Scientist: The target is a GyrI-like domain-containing protein from Intrasporangiaceae: MAGIEYVVKSLPPVRLVQTTGRVAHLSELGPTIGPAFQRLTGGLARAGVHVGPESLAWYDGDADGTTWGVGYPTSLETVDVEGAEVGDLPACERALTVVHRGSMATIGDAWRGLGEAVAARGLTGYGPCREVYLETPMDDPEAWVTELQQPVS

The starting binder is a nanobody: QVQLVESGGGSVQAGGSLRLSCAASGTLDDNAVMGWFRQAPGKEREGVAALGSYFGWTYYADSVKGRFTVSLDNAKNTVYLQMNSLKPEDTALYYCAAVDDAGDGLLSPESYDYWGQGTQVTVSA

Predicted structure:
């Protein structure tokens, strides 16, 4: 029987057209990012900026809070859309990854499992980590496929 | 209610190692953070290390980086502090602390709601 599979990968650099923010409390992430992502997508569409279908969120943090971003891979160097920016995620030689099959309501369990797998391997996780939305069928949140990617040293 | 119980303190010569444990009873939030703090006589309580349960990231005070390691055993609901290369200045009462939904200041005592009674660590020259 197949169990949860953790895979080591290198991560490419990624340029994003994105919106970013910061939260003090982790409970704020979902309520904050969802609306921000919808505003970004609508703004890009109104400006005629073509994106998709793949998107991702990233998280980075220190002892004083969590910085987040959400957006689309892009070849653009700049964007003139309110609330949007172009930014780069650094390449990473080694990340531990896992595929989550299910809704965003259970993504926290997948992140905790990934963190445990990192620790069990004697590794140390660091940011920015990535949450890559591979399949997002509109009317079936339970059928979503998301890859979680935790850089490790 | 969450109750935290530290153990593993004691006396050791400089250069030695100790491993502290903090067993948590009760239910912590999925976004909880657990941390280790210490207080030497005549000094303010200071943050040593913290570990978030969500992303699993760890945070350390500069004075202990490379020497101390915080880890979590979810099955036992227990956080550990492995202290290596101990110095006399590490002598303090060590506290375990927790908060359900940590904000900023993960190494600041004011950010934590639950506290253990403390365990003494004494490092002799």
């Amino acid at each position: 029987m197949a169990g949860i599979e953790y895979v080591v990968k290198s991560l490419p650099p990624v340029r994003l057209v994105q919106t970013t923010g910061r939260v003090a409390h982790l409970s704020e992430l979902g309520p904050t990012i969802g609306p921000a992502f919808q505003r970004l997508t609508g703004g890009l569409a109104r400006a005629g900026v073509h994106v998709g279908p793949e998107s991702l969120a990233w998280y980075d943090g220190d002892a004083d809070g969590t910085t987040w971003g959400v957006g689309y891979p892009t070849s653009l160097e700049t964007v003139d859309v309110e609330g949007a920016e172009v930014g780069d995620l650094p390449a990473c030689e080694r990340a531990l990854t896992v595929v989550h099959r299910g809704s965003m309501a259970t993504i926290g369990d997948a992140w905790r499992g990934l963190g445990e797998a990192v620790a069990a391997r004697g590794l140390t996780g660091y940011g920015p980590c990535r949450e890559v939305y591979l399949e997002t069928p509109m009317d079936d949140p339970e059928a979503w496929v998301t890859e979680l990617q935790q850089p490790v040293s | 209610q969450v109750q935290l119980v530290e153990s593993g303190g004691g006396s050791v010569q400089a250069g030695g190692s100790l491993r502290l444990s903090c067993a948590a009873s009760g239910t912590l939030d999925d976004n909880a953070v657990m941390g280790w703090f210490r207080q030497a006589p005549g000094k303010e309580r200071e943050g040593v290390a913290a570990l978030g349960s969500y992303f699993g990231w760890t945070y350390y005070a500069d004075s202990v980086k490379g020497r101390f390691t915080v880890s979590l055993d979810n099955a036992k609901n227990t956080v550990y502090l492995q202290m290596n290369s101990l110095k006399p200045e590490d002598t303090a009462l060590y506290y375990c602390a927790a908060v359900d939904d940590a904000g900023d200041g993960l190494l600041s005592p004011e950010s934590y709601d639950y506290w253990g009674q403390g365990t003494q660590v004494t490092v002799s020259a």

How does it sit, numbering each chain sequentially?

Colleague: All structures and binding outcomes here are computed, not measured. The binder's CDR2 loop lays Tyr54, Phe55 and Trp57 against a target surface that includes Leu26, Trp111 and Cys129. CDR1 meets target Arg112, while CDR3 hydrogen-bonds to target His25, Ser27 and Ala63.

Scientist: The first trial changes binder Phe55 to Asn. Its ring rests against target Leu26, Tyr59, Trp111 and Cys129. Does this undermine what the starting design does well?

Colleague: Yes, it undermines predicted binding, and no reliable pose emerges. A small polar amide probably cannot replace a ring in that hydrophobic patch.

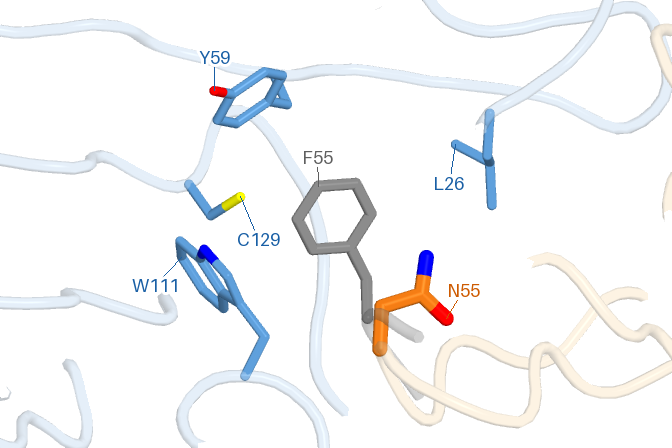
Phe55 to Asn, overlaid on the earlier pose, with the old side chain gray, the new orange, and target Leu26, Tyr59, Trp111 and Cys129 blue. Each close-up shows one of several predicted models, with close polar atoms joined by dashes; a bond that most other predictions lack is treated as absent in the text.

Scientist: CDR1's Asp30 forms a salt bridge with target Arg112 but lies near the like-charged Asp109. Tell me what Asp30 to Tyr does to affinity.

Colleague: It lowers predicted affinity and leaves the binder's placement uncertain. This spot may suit a small acidic residue better than a bulky ring.

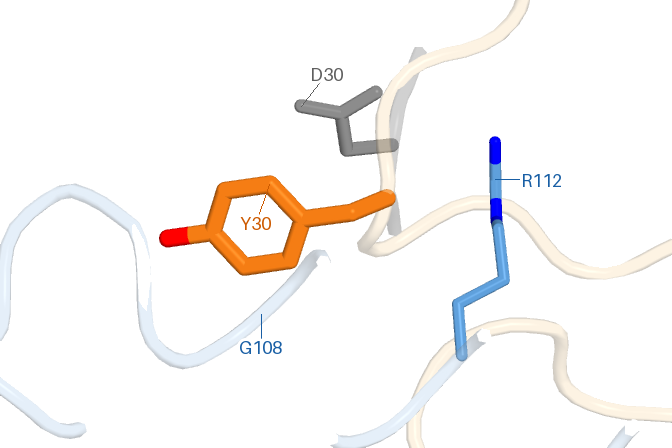
Asp30 to Tyr, beside target Gly108 and Arg112.

Scientist: CDR3's Leu106 touches target Ala63, and their backbones hydrogen-bond. Would the Leu106 to Met variant bind less well?

Colleague: No, it is expected to bind about as well, so leucine stays. Methionine preserves both contacts, plausibly as a similarly sized hydrophobe, though some neighboring hydrogen bonds shift or disappear.

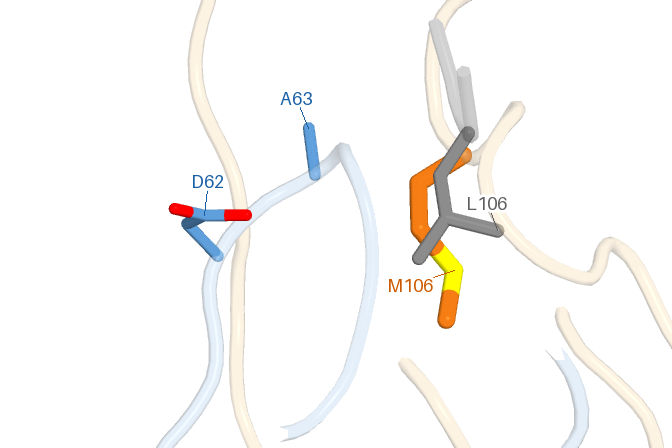
Leu106 to Met, beside target Asp62 and Ala63.

Scientist: CDR3's Ala102 only grazes target Ala24, His25 and Leu26. Classify Ala102 to Thr as affinity-enhancing, affinity-reducing or neutral.

Colleague: Strongly affinity-enhancing in the prediction, making this the incumbent, the best design so far. Threonine itself makes little contact, but binder Gly103 gains backbone hydrogen bonds with target Ala24 and Gly65, and binder Asp104 with Ala24. Its branched side chain may favor a loop shape that pairs with the target's backbone. The gain comes despite losing binder Asp30's salt bridge.

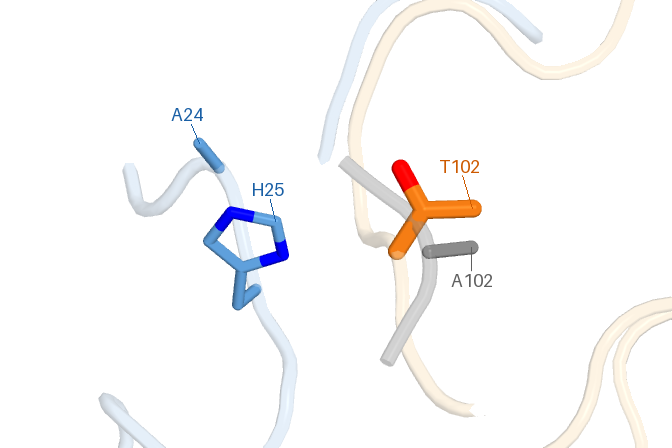
Ala102 to Thr, beside target Ala24 and His25.

Scientist: Binder Tyr54 now lies against target Leu26, Gly108, Trp111 and Arg112. Is Tyr54 to Ile predicted to improve on the incumbent?

Colleague: No, it is a step backward. Isoleucine still meets Leu26 and Trp111 but misses Gly108 and Arg112, suggesting that the ring's reach along the target helix matters.

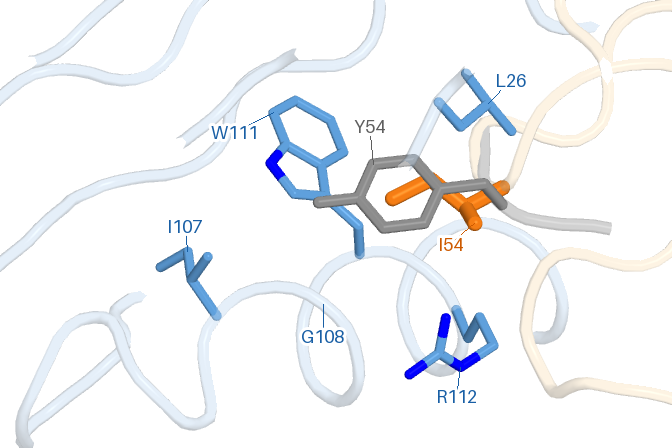
Tyr54 to Ile, beside target Leu26, Gly108, Trp111 and Arg112.

Scientist: CDR2's Gly56 has no consistent target contact. Briefly: Gly56 to His and binding?

Colleague: It improves predicted binding and joins Thr102 in the incumbent. Histidine settles against target Gly115, probably covering helix surface that glycine leaves open. Elsewhere, a few contacts disappear, and binder Gly103 trades its hydrogen bond with target Gly65 for one with Thr66.

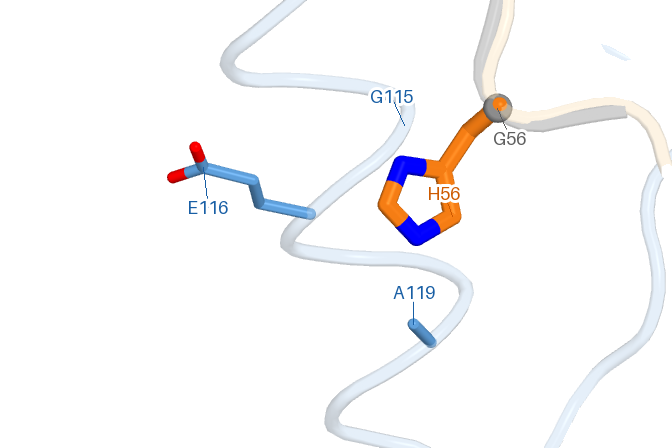
Gly56 to His, beside target Gly115, Glu116 and Ala119.

Scientist: CDR3's Leu107 leans on target Ala63. Does Leu107 to Phe undermine what the incumbent does well?

Colleague: Yes, modelled binding suffers. Phenylalanine finds no lasting contact, and binder Trp57 loses target Gly125, Tyr126 and Gly127. The larger ring may fit poorly and shift the binder.

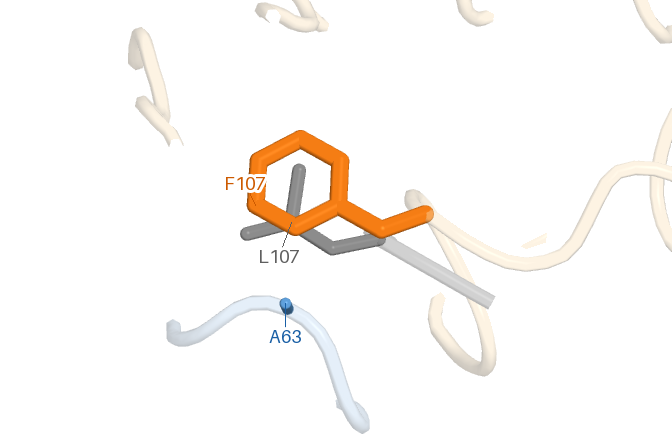
Leu107 to Phe, beside target Ala63.

Scientist: CDR3's Asp101 touches target His25 and Leu26, and hydrogen-bonds to the backbone of Leu26 and Ser27 and to Ser27's side chain. Tell me what Asp101 to Ser does to affinity.

Colleague: It sharply lowers predicted affinity, with no dependable pose. The carboxylate likely caps the start of a target helix, accepting bonds from exposed backbone amides. Short, neutral serine would struggle to match that.

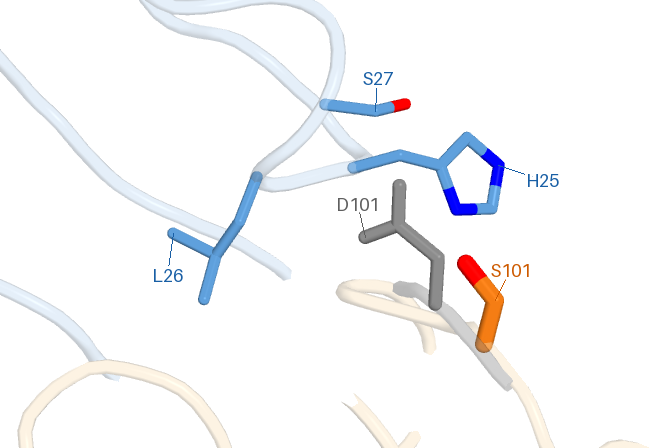
Asp101 to Ser, beside target His25, Leu26 and Ser27.

Scientist: Binder Leu106 still holds target Ala63 through packing and a backbone bond. Would the Leu106 to Phe variant bind less well than the incumbent?

Colleague: No, it is predicted to bind better, and the substitution carries forward. Phenylalanine keeps both contacts and adds target Gly65, while binder Gly105 moves its backbone bond from target Ala63 to Asp64. A flat ring probably covers this loop better than leucine or methionine.

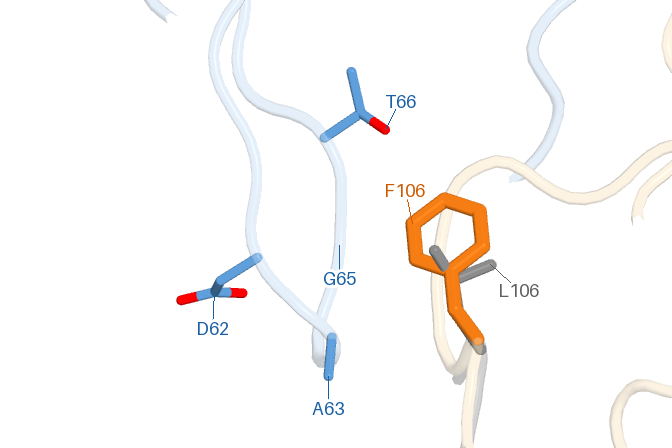
Leu106 to Phe, beside target Asp62, Ala63, Gly65 and Thr66.

Scientist: Binder His56 now rests on target Gly115 and Glu116. How would you classify the effect of His56 to Trp on affinity?

Colleague: As strongly affinity-reducing in the prediction, with no convincing placement. There seems to be room beside that helix for histidine's single ring, but not tryptophan's two.

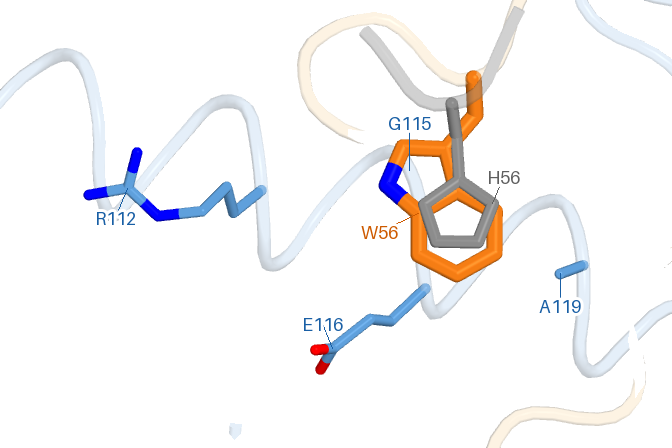
His56 to Trp, beside target Arg112, Gly115, Glu116 and Ala119.

Scientist: CDR3's Gly105 has that backbone bond with target Asp64. Is Gly105 to Ala predicted to be an improvement?

Colleague: No, it is a large step backward. The bond survives, and binder Asn31 loses a hydrogen bond to target Arg112 while other contacts form. These changes do not readily explain the drop. Perhaps the loop needs backbone angles that favor glycine.

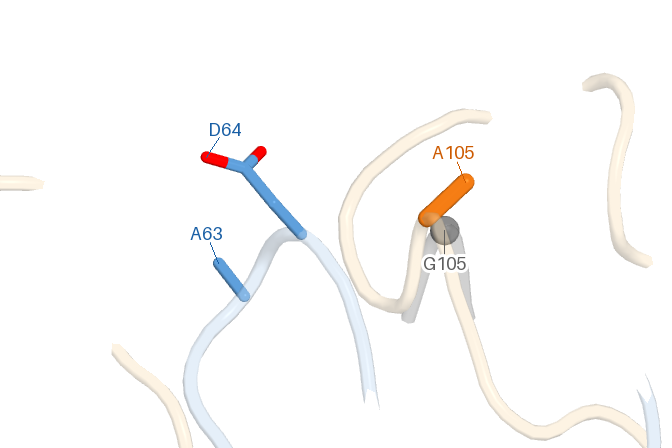
Gly105 to Ala, beside target Ala63 and Asp64.

Scientist: Binder Asp30 still touches target Arg112, close to Asp109. Briefly: Asp30 to Trp and binding?

Colleague: It greatly impairs computed binding. Tryptophan contacts target Gly108, Asp109 and Arg112, but binder Asn31 loses its bond to Arg112. As with tyrosine, bulk here may disturb CDR1's fit.

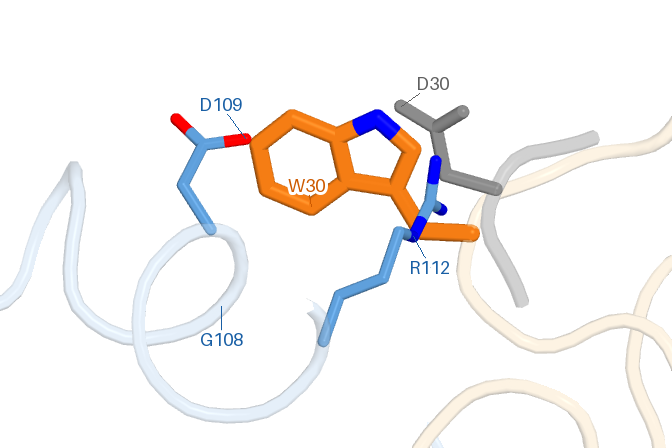
Asp30 to Trp, beside target Gly108, Asp109 and Arg112.

Scientist: Binder Asn31 makes that hydrogen bond to target Arg112 in the incumbent. Does Asn31 to Gly undermine binding?

Colleague: Yes, severely, according to the prediction, and the pose is unresolved. Glycine removes the side-chain amide and may also loosen CDR1.

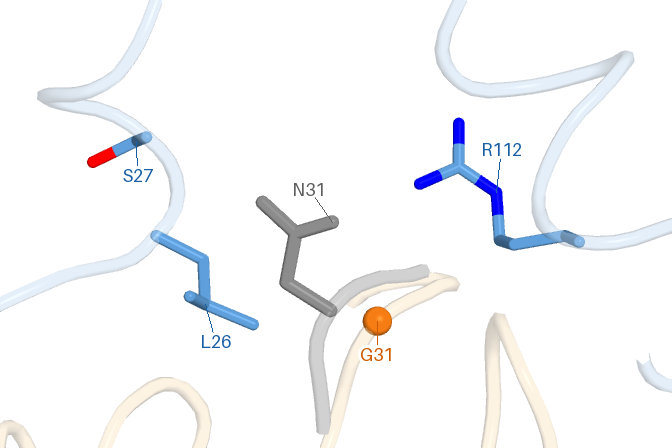
Asn31 to Gly, overlaid on the earlier pose, beside target Leu26, Ser27 and Arg112.

Scientist: Binder Tyr54 currently covers target Leu26, Gly108 and Trp111. Tell me what Tyr54 to Gln does to affinity.

Colleague: It lowers expected affinity a great deal. Glutamine merely brushes that surface, and binder Asn31 and Trp57 lose contacts too. Together with the isoleucine trial, this suggests a need for a broad aromatic face.

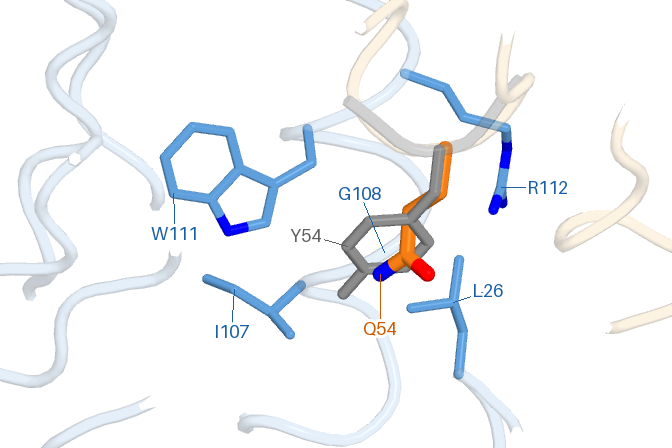
Tyr54 to Gln, beside target Leu26, Gly108, Trp111 and Arg112.

Scientist: The binder's own Tyr59, in CDR2, sits against target Asp62 and Ala63. Is Tyr59 to Trp predicted to improve on the incumbent?

Colleague: No, it is a step backward. Tryptophan retains both contacts and adds a hydrogen bond to Asp62's backbone, so the contacts leave this result unexplained.

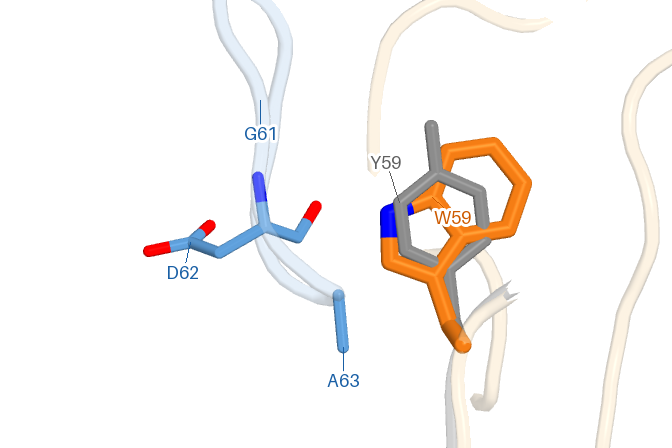
Binder Tyr59 to Trp, beside target Gly61, Asp62 and Ala63.

Scientist: Which design comes out best overall?

Colleague: The one combining Ala102 to Thr, Gly56 to His and Leu106 to Phe. It has a confidently modelled interface and is predicted to bind far better than the start: QVQLVESGGGSVQAGGSLRLSCAASGTLDDNAVMGWFRQAPGKEREGVAALGSYFHWTYYADSVKGRFTVSLDNAKNTVYLQMNSLKPEDTALYYCAAVDDTGDGFLSPESYDYWGQGTQVTVSA

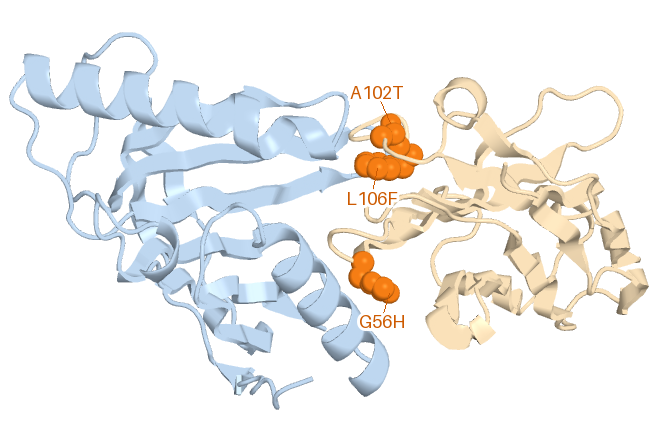
The final complex, with the target pale blue, the binder pale orange, and side chains that differ from the start as orange spheres.

Scientist: What does this target want from a binder?

Colleague: The predictions favor an aromatic CDR2, with Tyr54 and Phe55 against target Trp111, and Tyr59 against target Ala63. Binder Trp57 makes broad contacts, though no trial tests it. A modest ring, histidine, suits binder position 56.

They also favor short polar anchors: binder Asp101 at target Leu26 and Ser27, and binder Asp30 and Asn31 at target Arg112. CDR3 does best pairing backbone to backbone, with branched Thr102, flexible Gly105, aromatic Phe106 and aliphatic Leu107.

They argue against removing the binder's rings at 54 and 55, trimming Asn31 or Asp101, and adding bulk beyond the final residues at 30, 56, 59, 105 or 107, even when that creates new contacts.